# Reshaping a minibinder's interface with YbgC

The starting design was a 66-residue minibinder that laid a helix and a strand against the bacterial acyl-CoA thioester hydrolase YbgC. All structures and binding outcomes described here were computed, and none was measured.

Starting binder: GKLTLLERILKAALKAEEEFNRAFRRLLGEVPAKKHVNAESKGDWVFVEAEARGYTIKKHKPIPKN

Target: MYTTRIYYQDTDAGGVVYFANYLKFFEKSWFEYLFSIGISIPEWERQDTYIIIRNVTLELLEKLRYGDIIQVITSITEVRNAYFILSHTVNKDGKTITKGETKMVCINGKGKPKRIPEEFKEHLLANTAPVSRQPL

Predicted complex (target, then binder):
Amino acid sequence: MYTTRIYYQDTDAGGVVYFANYLKFFEKSWFEYLFSIGISIPEWERQDTYIIIRNVTLELLEKLRYGDIIQVITSITEVRNAYFILSHTVNKDGKTITKGETKMVCINGKGKPKRIPEEFKEHLLANTAPVSRQPL
Amino acid sequence: GKLTLLERILKAALKAEEEFNRAFRRLLGEVPAKKHVNAESKGDWVFVEAEARGYTIKKHKPIPKN
Repeated sequence: MYTTRIYYQDTDAGGVVYFANYLKFFEKSWFEYLFSIGISIPEWERQDTYIIIRNVTLELLEKLRYGDIIQVITSITEVRNAYFILSHTVNKDGKTITKGETKMVCINGKGKPKRIPEEFKEHLLANTAPVSRQPL
Repeated sequence: GKLTLLERILKAALKAEEEFNRAFRRLLGEVPAKKHVNAESKGDWVFVEAEARGYTIKKHKPIPKN
């Protein structure tokens, strides 16, 4: 769990938190989460493995204001050979006010796509919650 | 200095957000607090779709070079 306060730097001139600043909150949250499950992003970067955001989806339910304290919770929802998906919830005062999803892909130092290395993937799979099967 | 790829994507996303917020103000008189946003990095571009109160606004911006 990553906890932070909203500062003026997080808002535009009208006092609205940019959606793009949620990416910064998510990044700090997933960095700490991945570290806690045995994945050091800086260590993997030294081995020519980088993860990048391919896609992010946000459901914004309530605006954030200067001085708010938020908690960001990250979990793994899907792992494939070349990407994984993280889920994020942003809480304020015990209430979820934003839901996010990030699709993460692996690239090398030249920016070319690559498969997730097996050791990396093993850590992800060991920490992926079981999927409830339900018909659509 | 040299920015990370995430920081470069963030700069493009911020520029796209400024534009869809201006569009929401023109359409609705305000920027809605409740909305759905999808952003995708593809090639050298960030594509953003923002949806609120039945309106959908799409913007794209180049990812700045290091």

Along the binder's first helix, Leu5 rested on target Ile52, Leu6 on target Glu27 and Ile53, Leu10 on target Lys24, and Leu14 on target Tyr18 and Ala20. Binder Glu17 hydrogen-bonded to the backbone of target Phe19 and Ala20, and binder Arg25 formed a salt bridge with target Asp12.

The binder's first strand paired with a target strand, its Lys35, Val37, Ala39 and Ser41 making backbone hydrogen bonds to target Leu60, Leu58, Val56 and Arg54, respectively. Binder Phe20, Val37, Ala39 and Val48 gathered around target Phe19.

Each trial was built on and compared with the working design, the best variant up to that point. Below, residues belong to the binder unless marked as the target's.

## The paired strand and the helix beside it

In trial 1, with Ala33→Trp, Glu40→Tyr and Gly43→Asp, the binder ended up with worse predicted binding. Trp33 kept the loop's contact with target Lys63 and also reached target Glu62, hydrogen-bonding to its backbone. Tyr40 settled against target Asn55, while Asp43, like the glycine, found no lasting partner. Meanwhile Ser41 lost hydrogen bonds to target Ile53 and Arg54, though its strand pairing survived. The new contacts may not have repaid that loss.

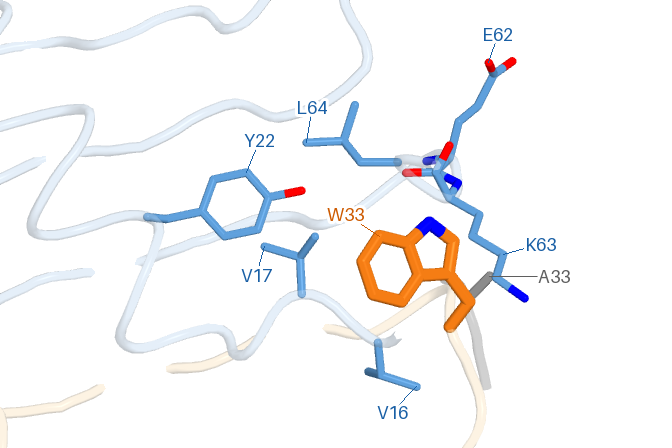
Ala33→Trp near target Glu62 and Lys63, with the old side chain gray, the new one orange and target residues blue. The close-ups each come from a single predicted structure, whose polar contacts are dashed; the text goes by what most predictions agree on, which may be fewer bonds.

Trial 2 combined Ile9→Leu, Phe20→Arg and His36→Asn, which left a far weaker binder in the prediction. The variant could not be placed reliably, so its contacts were unknown. Previously Ile9 had only grazed target Ile53, His36 had rested on target Thr57, and Phe20 had met target Phe19. A charge beside that aromatic ring was a plausible cause, though it was not tested alone.

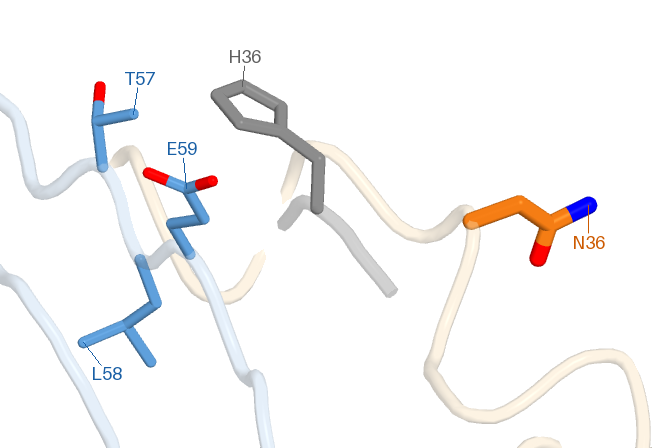
His36→Asn overlaid on the working design's pose, with target Thr57, Leu58 and Glu59.

With Leu10→Tyr, Val37→Arg and Ser41→Trp in trial 3, the binder was predicted to hold the target far less tightly, and no dependable complex emerged. All three mutations enlarged residues that already met the target, Leu10 on the helix and the others along the paired strand. Crowding, or an arginine forced against target Phe19, could have been responsible.

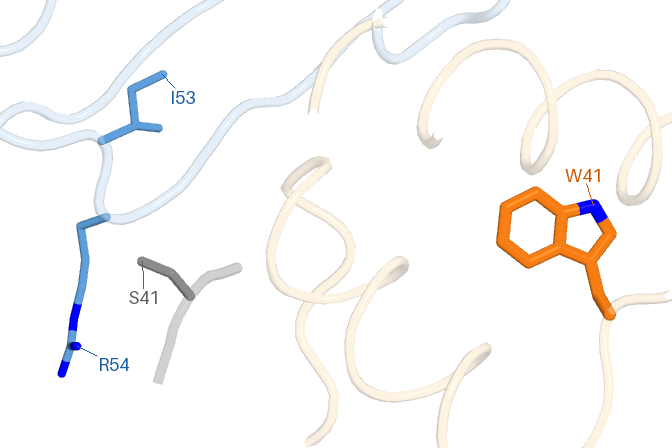
Ser41→Trp overlaid on the working design's pose, with target Ile53 and Arg54.

As for Leu14→Lys, Asn38→Arg and Ser41→Gln in trial 4, predicted binding ended up about where it had been. Lys14 stayed on target Tyr18 and traded contact with target Ala20 for a hydrogen bond to target Asn21. Arg38 leaned on target Thr57 without the asparagine's hydrogen bonds, and Gln41 kept only its backbone pairing. Gains and losses here and elsewhere seemed to cancel, and the mutations were not kept.

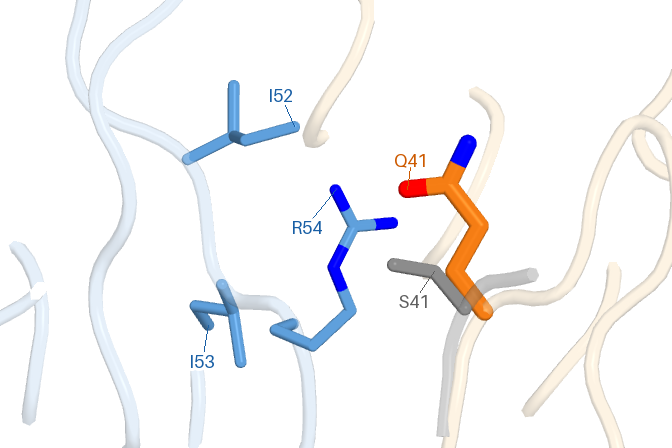
Ser41→Gln beside target Ile52, Ile53 and Arg54.

In trial 5, Glu17→Leu, His36→Ile and Ser41→Glu produced a far weaker predicted binder with no trustworthy pose. Glu17 had bonded to the backbone where a target helix begins, a place where exposed amide groups typically suit a carboxylate. Leucine cannot accept such bonds. That offered one explanation, although the strand mutations, facing target Thr57 and Ile53, may also have contributed.

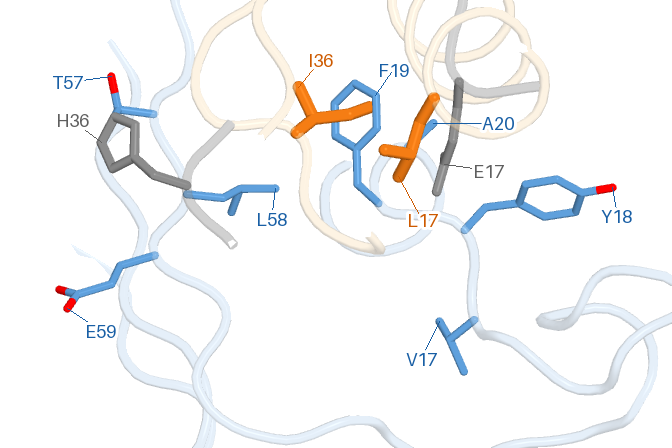
Glu17→Leu and His36→Ile overlaid on the working design's pose, with target Tyr18, Phe19, Ala20 and Thr57.

## Charged residues around the interface

With Arg25→Phe alone in trial 6, the binder was expected to bind far less tightly. Its position on the target became uncertain. Phenylalanine could not replace the arginine's salt bridge to target Asp12, which suggested that this charge pair helped hold the starting helix in place.

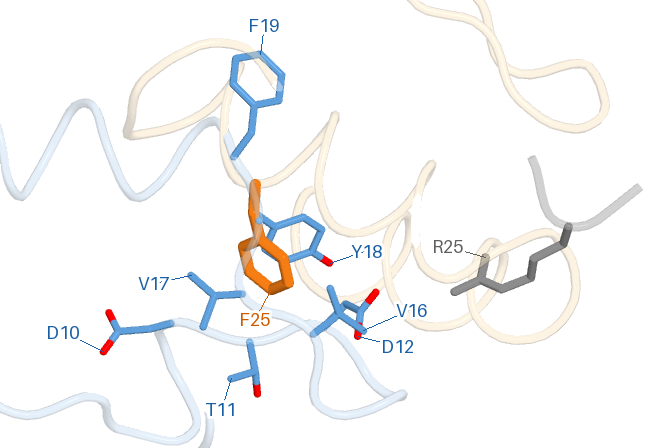
Arg25→Phe overlaid on the working design's pose, near target Asp10, Asp12 and Tyr18.

After Lys35→Glu, Glu40→Gln and Lys42→Phe in trial 7, modelled binding ended up far worse, and no convincing arrangement was found. Lys35 had lain against target Leu60, whereas the other two residues had only brushed the target around its Arg54. Glutamate offers less nonpolar chain than lysine and reverses the charge, but the old contacts could not single out a cause.

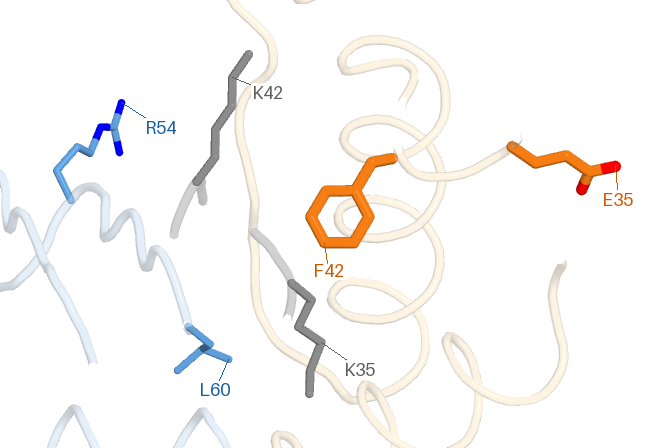
Lys35→Glu and Lys42→Phe overlaid on the working design's pose, with target Leu60 and Arg54.

Trial 8 brought Leu14→Met, Arg25→Glu and Lys35→Ala, leaving the binder weaker by prediction. Met14 kept target Ala20 but lost target Tyr18, and Glu25 lost the salt bridge. Ala35 preserved the backbone bond to target Leu60 without the side-chain contact. Ala39 also slipped off target Phe19. These losses probably outweighed the contacts gained by Leu6 and Val31, and the start remained the working design.

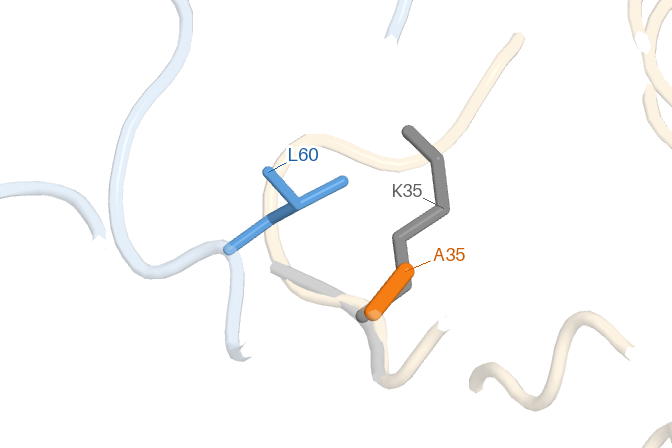
Lys35→Ala beside target Leu60.

## The target helix and its Phe19

With Leu10→Val in trial 9, the binder was predicted to grip the target far more tightly. Leucine had rested on target Lys24, whereas valine nestled among target Ala20, Leu23 and Lys24. Nearby, Ala13 came into contact with target Phe19. A smaller residue thus touched more of the target, perhaps because it let the two helices approach more closely. This variant became the working design.

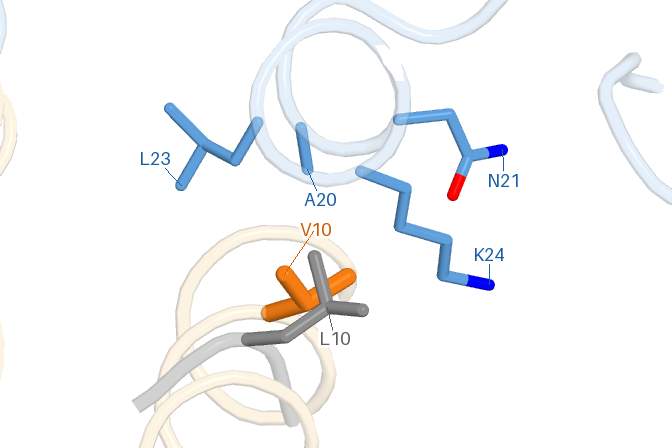
Leu10→Val with target Ala20, Asn21, Leu23 and Lys24.

As for Val37→Met in trial 10, the binder ended up far worse in computed binding and could not be positioned with confidence. Valine had touched target Phe19 while its backbone paired with target Leu58. Its compact, β-branched shape suits a strand, and the longer, flexible methionine probably fitted this space poorly.

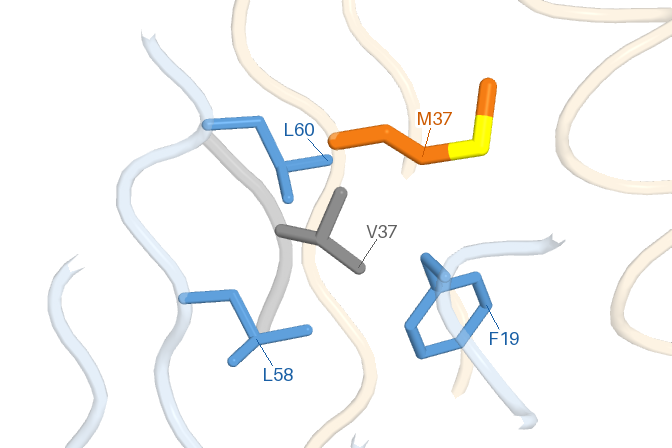
Val37→Met overlaid on the working design's pose, with target Phe19, Leu58 and Leu60.

In trial 11, Ala39→Ser left a much weaker predicted binder, again without a reliable pose. The alanine's methyl group had faced target Phe19. Serine adds only a hydroxyl, but burying one without a hydrogen-bond partner is costly, so polarity was a likely explanation.

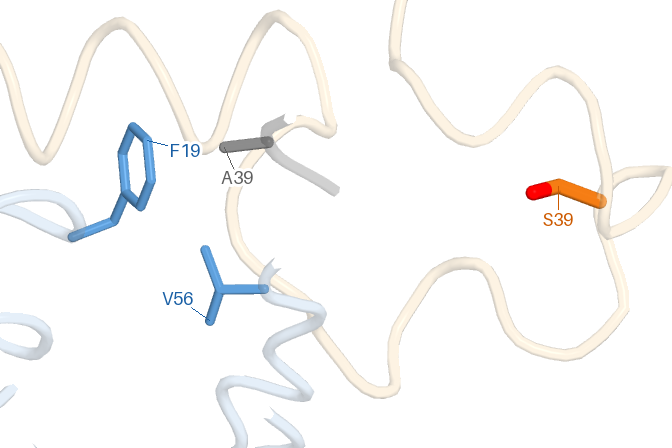
Ala39→Ser overlaid on the working design's pose, with target Phe19 and Val56.

With Phe20→Ile, Ala39→Ile and Ser41→Ile in trial 12, the modelled binder appeared to bind more tightly. Ile20 only skimmed target Phe19, while Ile39 retained contact with that ring and kept its backbone bonds. Ile41 exchanged the serine's hydrogen bond to target Ile53 for nonpolar contact with the same residue. Lys35 now reached target Phe19 and Val37 pressed against target Leu58, although Val10 lost target Ala20, Ala13 lost target Phe19, and Asn38 lost its bond to target Thr57.

Isoleucine is hydrophobic and favors strands, so it may have steadied the pairing and filled the space beside it. No single mutation could be credited, and all three joined Val10 in the working design.

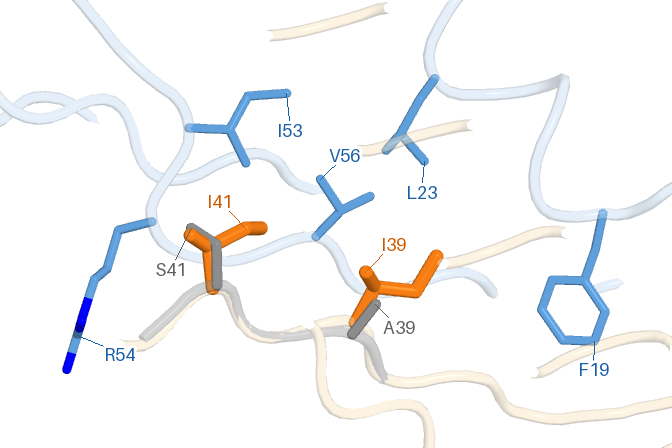
Ala39→Ile and Ser41→Ile with target Phe19, Leu23, Ile53, Arg54 and Val56.

## Around target Tyr18 and along the strand

After Ala13→Leu, Leu14→Met and Lys35→Met in trial 13, the binder was predicted to bind about as well as before. Leu13 reached target Ala20 and Leu23, where alanine had made little contact. Met14 kept target Tyr18 but not target Ala20, and Met35 reproduced the lysine's contacts, suggesting that a long nonpolar stretch mattered more there than a positive charge. Ile39 lost target Phe19, possibly offsetting the gains. The working design was unchanged.

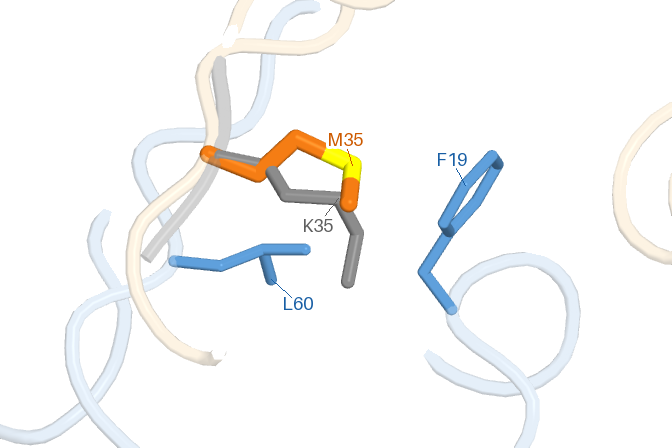
Lys35→Met beside target Phe19 and Leu60.

Trial 14 combined Glu17→Leu, Val37→Ile and Ile39→Leu, and left the computed binding far weaker. Leu17 still touched target Phe19 but lost target Tyr18 and the hydrogen bonds to the target backbone. Ile37 added contact with target Leu60, yet Leu39, Lys35 and Val48 all parted from target Phe19. The result echoed trial 5 in implicating Glu17, though looser packing around the ring was another reasonable explanation.

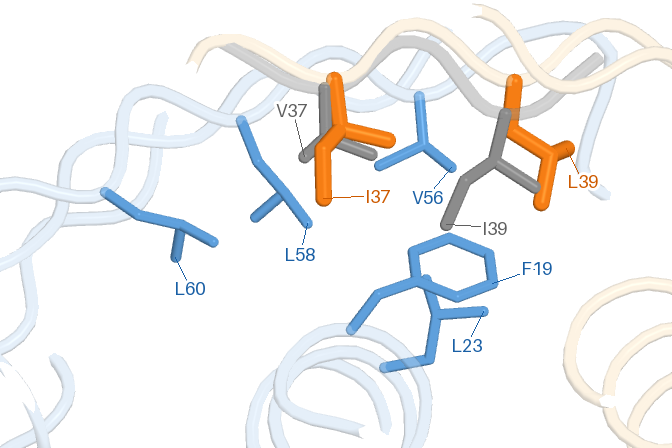
Val37→Ile and Ile39→Leu with target Phe19, Val56, Leu58 and Leu60.

With Lys42→Gln in trial 15, the binder was expected to hold on about as tightly. Both side chains merely brushed target Arg54, so there was apparently little to gain or lose. Lysine was retained.

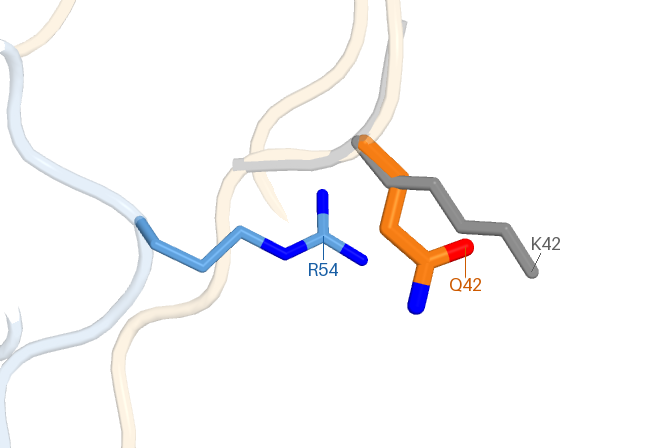
Lys42→Gln beside target Arg54.

As for Leu14→Pro, Ile20→Val and Lys35→His in trial 16, predicted binding ended up worse. Pro14 maintained the leucine's contacts, but proline lacks a backbone amide hydrogen and may have strained the helix. Val20 lost even the light touch on target Phe19, and His35 left that ring while staying on target Leu60. New bonds from Glu18 to target Tyr18 and from Val31 to target Lys63 seemingly did not compensate.

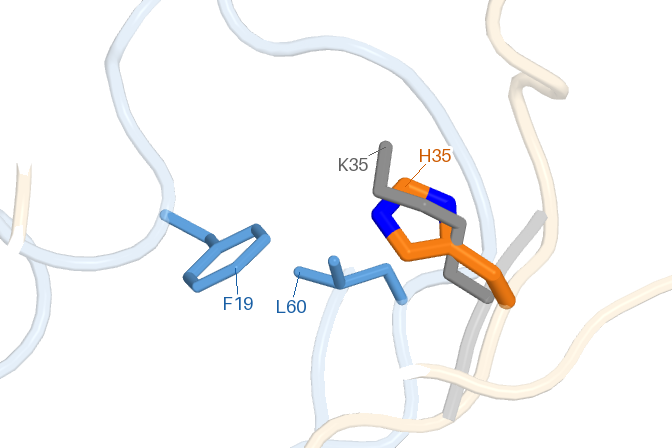
Lys35→His beside target Phe19 and Leu60.

In trial 17, Leu14→Lys left a roughly equal binder by prediction. Lysine preserved the contacts with target Tyr18 and Ala20 and added a hydrogen bond to target Asn21, while Glu18 also engaged target Tyr18. The new positive charge sat close to target Lys24, however, and repulsion may have cancelled the benefit. Leucine stayed.

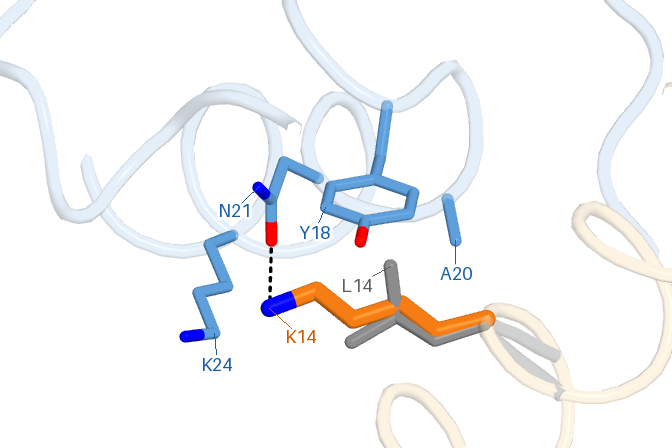
Leu14→Lys with target Tyr18, Ala20, Asn21 and Lys24.

## The whole interface

The best design was that of trial 12, carrying Leu10→Val, Phe20→Ile, Ala39→Ile and Ser41→Ile. It was predicted to bind far better than the start, with a confidently modelled interface.

Final binder: GKLTLLERIVKAALKAEEEINRAFRRLLGEVPAKKHVNIEIKGDWVFVEAEARGYTIKKHKPIPKN

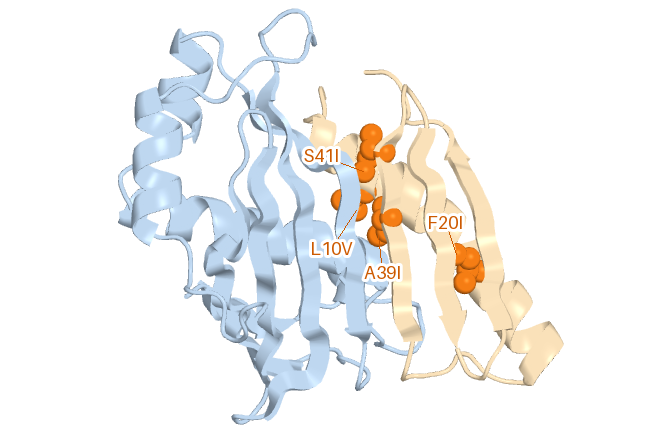
The final complex, with the target pale blue, the binder pale orange and the side chains that differ from the start as orange spheres.

The predictions favored a binder that paired its strand with the target's Arg54 to Leu60 stretch and enclosed target Phe19 in well-fitted nonpolar groups. On the strand, that meant a long chain such as lysine or methionine at 35, compact valine at 37, and isoleucine at 39 and 41, the last facing target Ile53. Val48 contributed from the second strand.

On the helix, they favored small, hydrophobic valine at 10, the clearest single gain, and glutamate at 17 to bond with the target backbone. Position 20 did well with isoleucine in combination. Arg25 appeared worth keeping, since both variants lacking it fared worse, although its salt bridge was not among the final design's main contacts. Position 14 tolerated lysine, and 42 tolerated glutamine.

The predictions most clearly disfavored methionine at 37, serine at 39 and phenylalanine at 25. Less directly, through combined mutations, they argued against arginine beside target Phe19, proline within the helix, shorter side chains at 35, and giving up the hydrogen bonds of Glu17 for hydrophobic contact alone.